# Side-chain swaps in a minibinder against archaeal translation initiation factor 1A

The binder covers a patch of archaeal translation initiation factor 1A where a loop near the N-terminus lies beside a helix near the C-terminus. Isoleucines and a tryptophan sit on this surface among lysines and other polar residues. The binder, 77 residues long, faces it with two helices.

Target sequence: MAESSKKNKKGNRHSHNRPDEKIRLPKGEELFGIVDTRLGMGKSRIRCSDGKERICRVPGALKRRLWVRPNNIVIIKPWEYEGDRKGDILFNYTPIQIKWLKKEGHLKELLEQEEF

Starting binder: QQSREEREREARDAIPFIRFVIEELRDPNNPEFEEYVRQAIRGIRFTLREDISERHRRILRRLLREVRRLRRERRQQ

Predicted starting complex, target first:
């Protein structure tokens, strides 16, 4: 296991691997979500701004560039079929982007959801 | 294919965020200063690659100069 060598090489060389550095907002059918739990195999349970909980995954095209952790704020797109329960994760916000989203009021529905 | 209107909308949406980041860069105690500079510059450069209005280009170029000025001043301290 050459983990230390991998980590050094990856950490030093791959600063350009953040294709989602430009801020964007959900459009069309897209929703804000907050990552609740990672489920393995690229899947995560996500609480979405429409009040629904979905099992979402990172599409294959994005797997090298898009990693999520619990409490991250993301954009998801519900699937055409089973969209109430499943979706794709398309964007993961940075801390400064989240701070701005909160200031502008974009996250009110997500953060003010009632619990039963 | 992305339309000109959509590219203009993206530029319009990015500018307020970039202005917000610049205000955060003015905080002398910002522990994330270099990361914020990186995100601002990448966001500006990405947006400038699009076919957007000259008005938005002028604004973005001014913001880029301001980010670079703040970085220079911080590194001299």
């Amino acid at each position: 296991m050459a983990e230390s060598s991998k980590k050094n090489k990856k950490g030093n060389r791959h600063s350009h691997n953040r294709p989602d550095e430009k801020i964007r907002l959900p459009k069309g059918e897209e929703l804000f979500g907050i990552v609740d739990t990672r489920l393995g195999m690229g899947k995560s349970r996500i609480r979405c701004s429409d009040g629904k909980e979905r099992i979402c995954r990172v599409p294959g095209a994005l797997k090298r560039r898009l990693w999520v952790r619990p409490n991250n704020i993301v954009i998801i797109k519900p699937w055409e079929y089973e969209g109430d329960r499943k979706g794709d994760i398309l964007f993961n916000y940075t801390p400064i982007q989240i701070k701005w989203l909160k200031k502008e009021g974009h996250l009110k529905e997500l953060l003010e959801q009632e619990e039963f | 294919q992305q339309s000109r209107e959509e590219r203009e909308r993206e530029a319009r949406d990015a500018i307020p965020f970039i202005r917000f980041v610049i205000e955060e860069l003015r905080d002398p105690n910002n522990p994330e200063f270099e990361e914020y500079v990186r995100q601002a510059i990448r966001g500006i450069r990405f947006t400038l690659r699009e076919d957007i209005s000259e008005r938005h280009r002028r604004i973005l170029r001014r913001l880029l100069r301001e980010v670079r000025r703040l970085r220079r001043e911080r590194r001299q301290q």

All structures here, and every rise, fall or lack of change in affinity, are computed estimates and have not been measured. Each variant is made from and compared with the reference, meaning the best design so far.

## Variant 1: F20V

F20V, in binder helix 1, comes out far behind in the prediction. In the starting design, Phe20 lies against Ile96, Lys99, Trp100 and Lys103 of the target helix. With valine there, the binder cannot be placed reliably. A short, branched side chain probably cannot span the surface that the ring covers, which can include the hydrocarbon stems of the lysines.

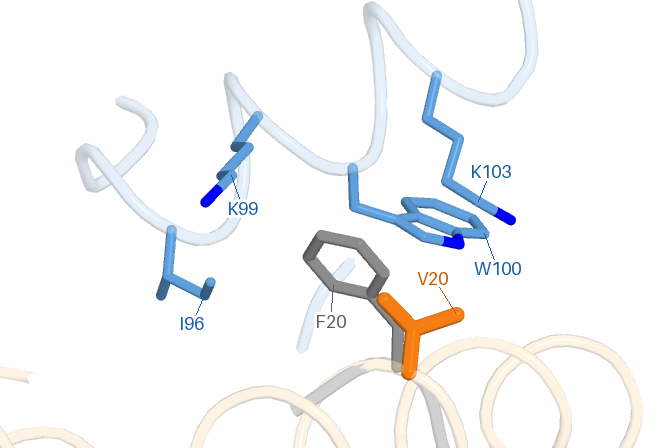
F20V overlaid on the earlier pose, with the old side chain gray, the new one orange, and target Ile96, Lys99, Trp100 and Lys103 blue. The close-ups each come from a single predicted structure, whose polar contacts are dashed; the text counts only contacts that most of the models share.

## Variant 2: E24A and T47A

Predicted affinity decreases with E24A in helix 1 and T47A in helix 2. The binder's Glu24 rests on target Ile96 and Lys99 and forms a salt bridge with the latter, while its Thr47 only grazes target Lys22. Neither alanine keeps a lasting contact. The binder shifts, and its Glu10 pairs with target Lys27. Losing the Lys99 bridge is a plausible cost, but the two swaps cannot be separated.

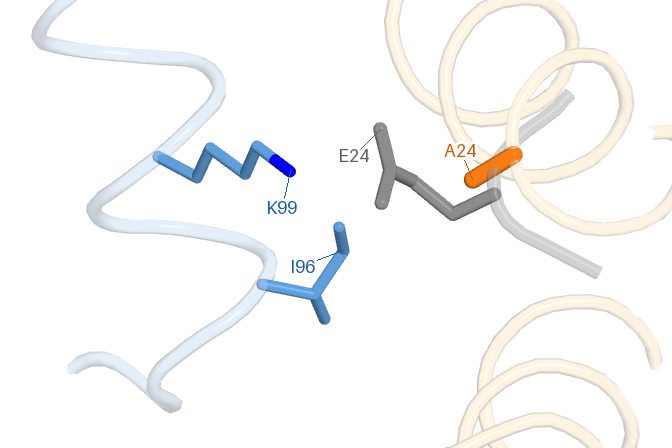
E24A beside target Ile96 and Lys99.

## Variant 3: Q39K

The helix 2 swap Q39K is expected to reduce affinity sharply. Binder Gln39 sits against target Thr94, just before the target helix, and hydrogen-bonds to it. The lysine variant has no dependable pose. Lysine lacks the amide's ability to accept a hydrogen bond and adds a positive charge, and either difference could matter here.

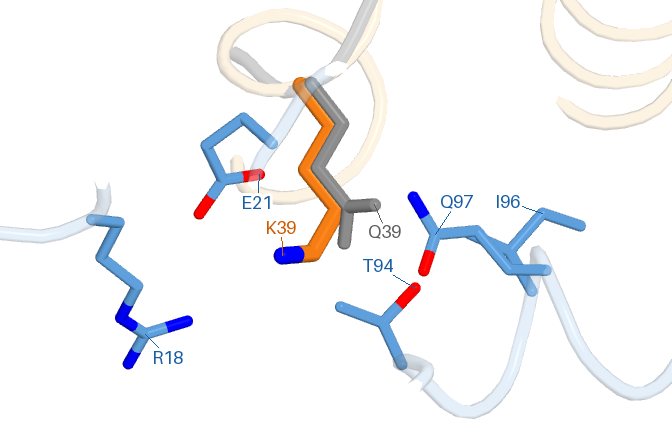
Q39K overlaid on the earlier pose, with target Arg18, Glu21, Thr94, Ile96 and Gln97.

## Variant 4: D13Y

With D13Y in helix 1, predicted affinity increases, and this variant becomes the reference. Binder Asp13 hardly reaches target Ile23 and Trp100, whereas the tyrosine settles against Leu25 of the target loop. Elsewhere, binder Phe46 gains contact with target Glu21, and binder Glu24 no longer lies closely against target Lys99. A large ring likely suits these nonpolar surroundings better than a short carboxylate.

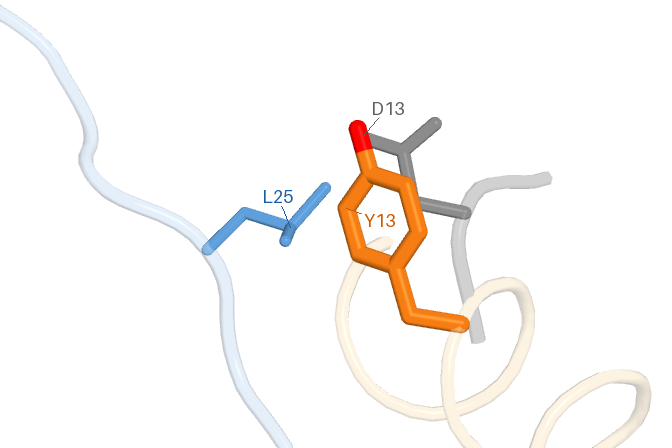
D13Y beside target Leu25.

## Variant 5: F20K

Predicted affinity decreases steeply with F20K. The swap removes the binder ring that covers target Ile96, Lys99, Trp100 and Lys103, and no trustworthy pose emerges. Lysine is long but has no flat face, and its charge would lie near the target lysines. Length alone does not appear to replace the ring.

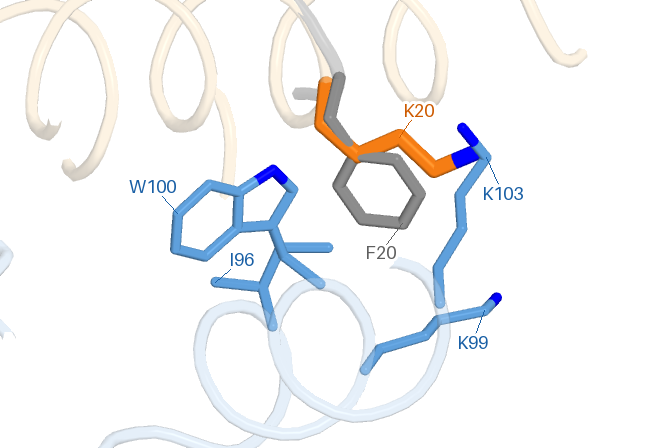
F20K overlaid on the earlier pose, with target Ile96, Lys99, Trp100 and Lys103.

## Variant 6: Y36K

Y36K, in helix 2, comes out behind in the prediction. Binder Tyr36 leans on target Ile96, which the lysine only brushes. Binder Glu24 gains contact with target Ile96 and Lys99, apparently without making up the difference. The ring probably covers the isoleucine better than a flexible, charged chain can.

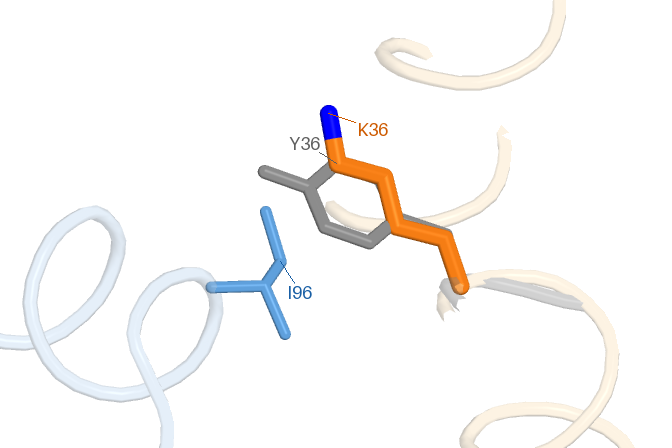
Y36K beside target Ile96, with the old binder overlaid on the new pose.

## Variant 7: F17D

F17D, in helix 1, is expected to reduce affinity greatly. Binder Phe17 touches both parts of the target site: Ile23 in the loop, and Ile96, Gln97 and Trp100 in the helix. With aspartate, the binder's placement becomes uncertain. The likely penalty is twofold, since nonpolar contact is lost and a charge would have to shed its water to enter this space.

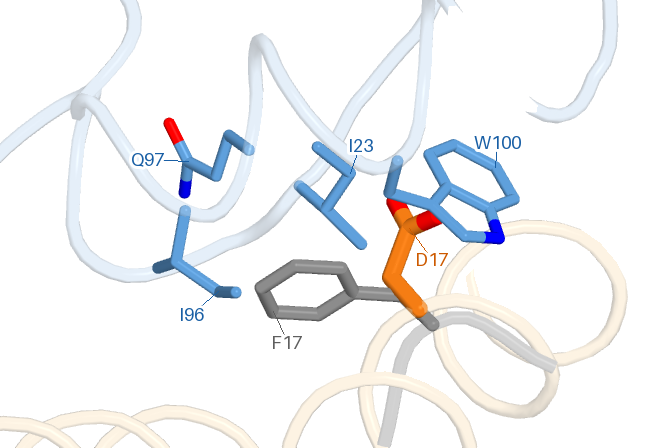
F17D overlaid on the earlier pose, with target Ile23, Ile96, Gln97 and Trp100.

## Variant 8: Y36A

With Y36A, predicted affinity decreases. The alanine scarcely reaches target Ile96, where the binder's tyrosine rests, although binder Glu24 picks up contact with that isoleucine. Because both alanine and lysine fall behind, the missing ring is a better explanation than added charge.

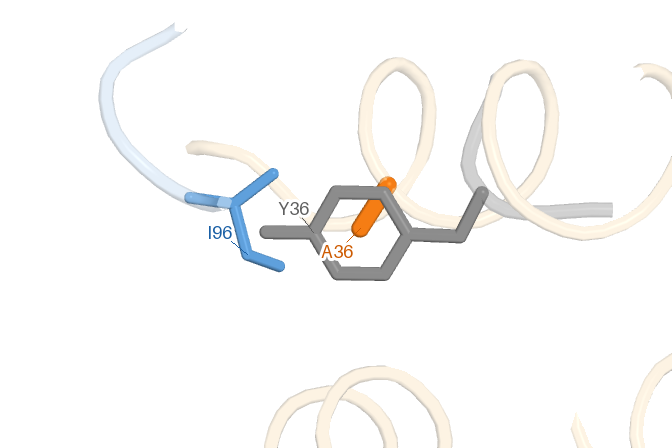
Y36A beside target Ile96.

## Variant 9: G43N

G43N, in helix 2, comes out ahead in the prediction and joins D13Y in the reference. Binder Gly43 makes only glancing contact with target Glu21, but asparagine hydrogen-bonds to the backbone of target Glu21 and Ile23. Binder Tyr13 also spreads onto target Ile23 and Arg24. Giving this position a side chain that reaches the loop seems to outweigh a new, close approach of like charges between binder Glu35 and target Glu21.

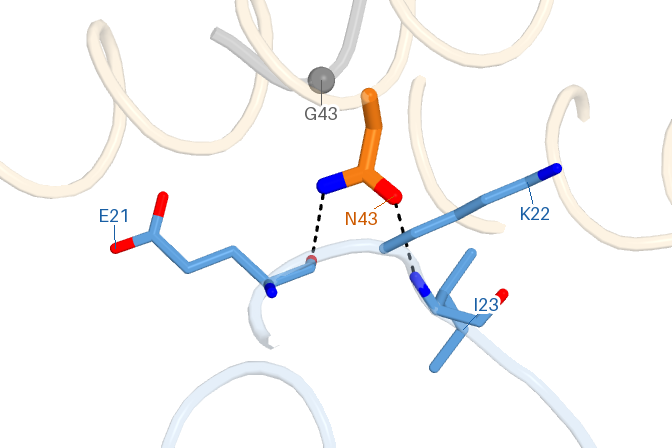
G43N beside target Glu21, Lys22 and Ile23.

## Variant 10: N43M and R49L

Together, N43M and R49L in helix 2 leave predicted affinity about the same, so neither is kept. Methionine trades the asparagine's backbone hydrogen bonds for close contact along target Glu21, Lys22 and Ile23. Binder position 49 has no lasting contact as arginine or leucine.

Binder Arg38 and Arg42 gain salt bridges to target Asp20, while binder Tyr13 withdraws from target Ile23 and Arg24. These changes may offset one another, and position 43 may have more than one way to engage the loop.

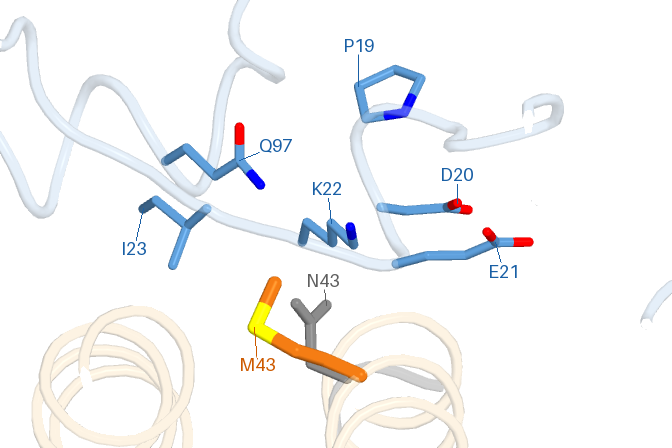
N43M with target Pro19 through Ile23 and Gln97, the old binder overlaid on the new pose.

## Variant 11: F17V

A large decrease in predicted affinity follows F17V. Without the ring that links target Ile23 to Ile96, Gln97 and Trp100, the binder has no reliable placement. Valine is nonpolar, so this position appears to need size and reach as well as hydrophobicity.

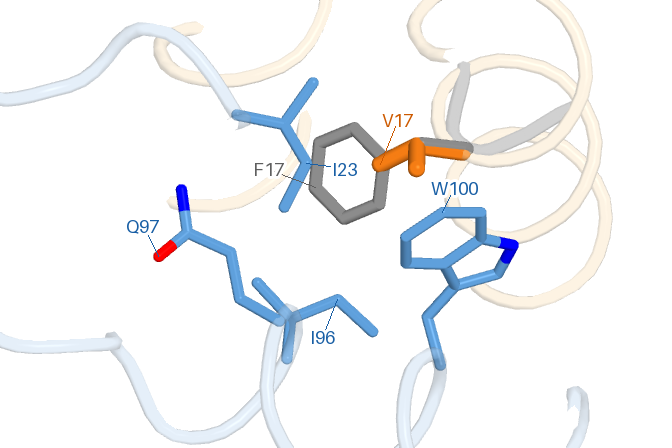
F17V overlaid on the earlier pose, with target Ile23, Ile96, Gln97 and Trp100.

## Variant 12: P16Y

P16Y, in helix 1, is expected to reduce affinity. Binder Pro16 just skims target Trp100, and tyrosine makes fuller contact with it. Binder Tyr13 gains hydrogen bonds to target Trp100 and His106 but leaves target Arg24, and binder Glu10 forms a salt bridge with target Lys27. These mostly added contacts do not explain the decline.

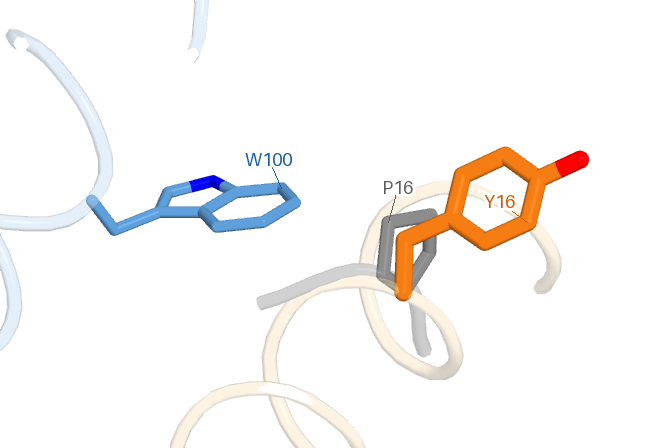
P16Y beside target Trp100.

## Variant 13: F17D and Y36M

The pair F17D and Y36M comes out far behind in the prediction. Both swaps remove binder rings that touch target Ile96, and the resulting pose is too uncertain to interpret. F17D alone causes a large predicted loss on an earlier reference and could account for this one, leaving the effect of methionine unknown.

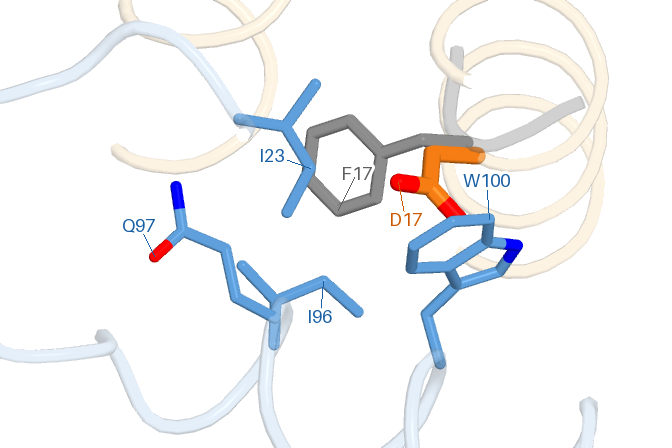
F17D from this variant overlaid on the earlier pose, with target Ile23, Ile96, Gln97 and Trp100.

## Variant 14: F46Y

Predicted affinity holds roughly steady with F46Y in helix 2, and the reference keeps Phe46. Either ring lies against target Lys22. The added hydroxyl shows no new hydrogen bond to the target, which suggests that the shared ring supplies the contact.

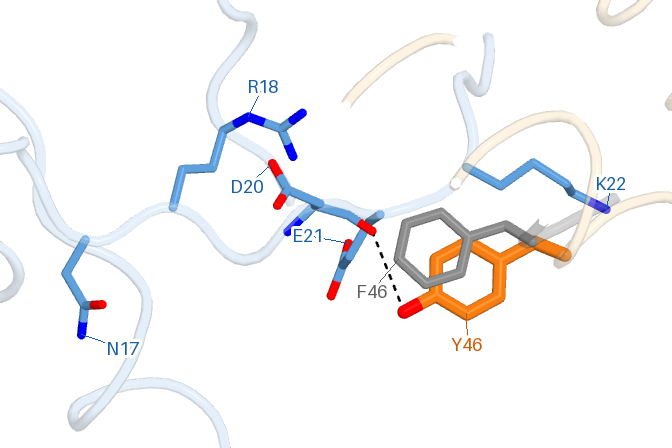
F46Y with target Asn17, Arg18, Asp20, Glu21 and Lys22.

## Variant 15: F20V

F20V, now made alongside the binder's Tyr13 and Asn43, is again expected to reduce affinity sharply. This time a pose is available: valine touches target Trp100 but loses the ring's contacts with Ile96, Lys99 and Lys103. Binder Glu24 settles against target Lys99 without rescuing the variant. This supports the inference that valine is too small for the site.

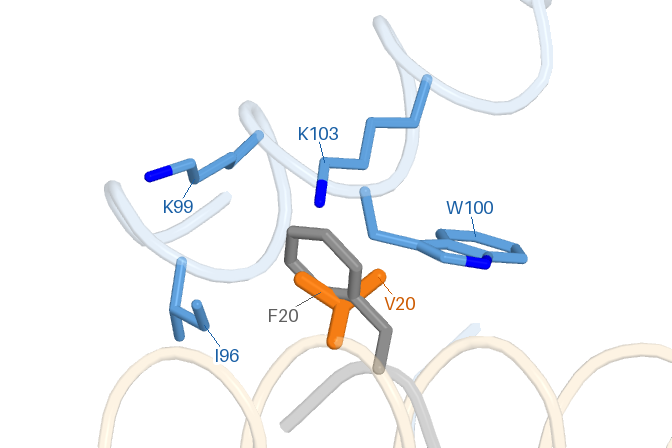
F20V beside target Ile96, Lys99, Trp100 and Lys103.

## Variant 16: F17Y and R42S

F17Y with the helix 2 swap R42S comes out about level in the prediction, and the reference is unchanged. Binder Tyr17 keeps contact with target Ile23, Gln97 and Trp100 but loses Ile96, which binder Val21 now touches. Binder Ser42 replaces arginine's salt bridge to target Glu21 with a hydrogen bond. Another aromatic ring seems acceptable at position 17, although the swaps could be masking each other's effects.

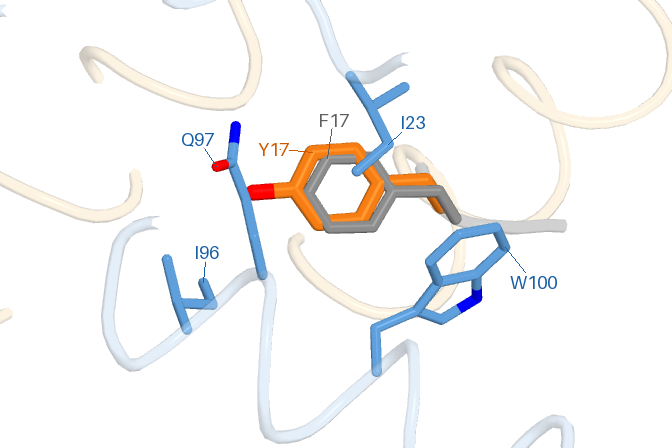
F17Y beside target Ile23, Ile96, Gln97 and Trp100.

## Variant 17: P16S and R42S

Combining P16S with R42S is expected to enhance affinity, and both enter the reference. Where proline only skims target Trp100, binder Ser16 sits against it and forms a hydrogen bond. Binder Ser42 gives up the salt bridge to target Glu21 and hardly touches it, and binder Glu35 no longer crowds that like charge.

The new bond to Trp100 is a plausible source of the gain, and removing a proline may also ease helix 1. Neither swap is tested alone, however, so the credit belongs to the pair.

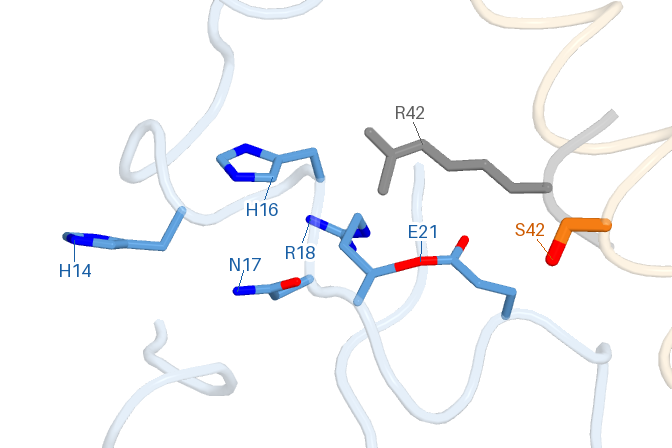
R42S with target His14, His16, Asn17, Arg18 and Glu21.

## Variant 18: F17A

With F17A, predicted affinity decreases greatly. Alanine still touches target Ile23 and Trp100 but no longer reaches Ile96 or Gln97. Other contacts loosen too: binder Tyr13 leaves target Ile23, binder Ser16 sits less closely on target Trp100, and binder Glu24 loses its salt bridge to target Lys99. The ring may therefore help seat much of helix 1.

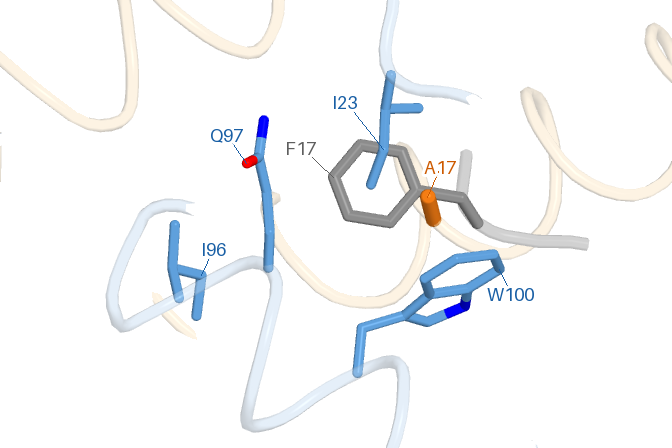
F17A beside target Ile23, Ile96, Gln97 and Trp100.

## Variant 19: F20Y and R38K

F20Y and the helix 2 swap R38K together make little difference to predicted affinity and are not carried forward. Binder Tyr20 covers target Ile96, Lys99, Trp100 and Lys103 as phenylalanine does, though binder Glu24 loses its bridge to Lys99. Binder position 38 makes no persistent contact in either form. Set beside valine and lysine, the result suggests that an aromatic ring is what position 20 needs.

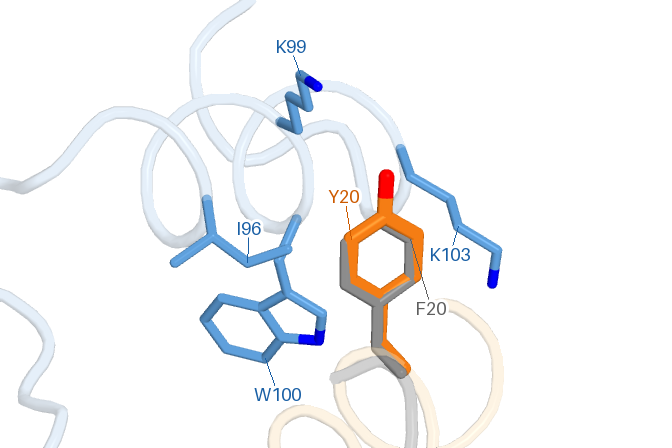
F20Y beside target Ile96, Lys99, Trp100 and Lys103.

## The resulting design: D13Y, P16S, R42S and G43N

Variant 17 is the best design overall. It comes out far ahead of the starting binder in the prediction, and its interface is modelled with confidence.

Final sequence: QQSREEREREARYAISFIRFVIEELRDPNNPEFEEYVRQAISNIRFTLREDISERHRRILRRLLREVRRLRRERRQQ

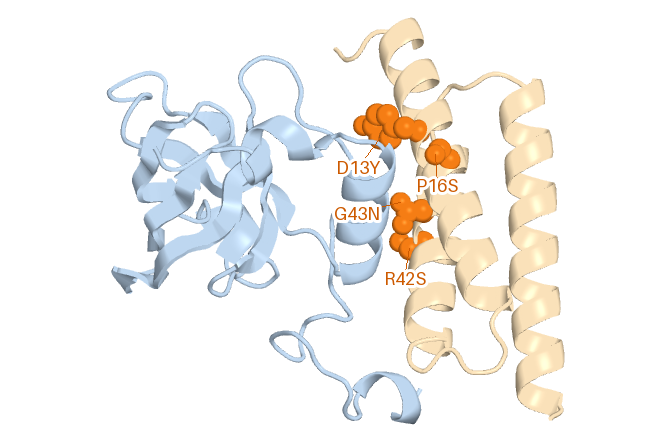
The whole final complex, with the target pale blue, the binder pale orange and the side chains that differ from the start as orange spheres.

## What this target wants from a binder

The predictions favor aromatic rings at binder positions 17 and 20, set against target Ile96 and Trp100, with position 17 also reaching target Ile23. Phenylalanine serves at both, and tyrosine appears tolerated in paired swaps. Around this core, they favor binder Tyr36 on target Ile96, binder Gln39 hydrogen-bonded to target Thr94, and binder Tyr13 along the target loop at Leu25.

Binder position 43 does better with a side chain that reaches the loop, such as asparagine bonding to its backbone. Serines at binder positions 16 and 42 are favored as a pair, and either phenylalanine or tyrosine suits position 46. Binder Glu24 is reasonable to keep opposite target Lys99, though its salt bridge does not appear essential.

The predictions argue against small or charged residues at binder positions 17 and 20, lysine at 39, lysine or alanine at 36, and tyrosine at 16, even though that tyrosine adds contact.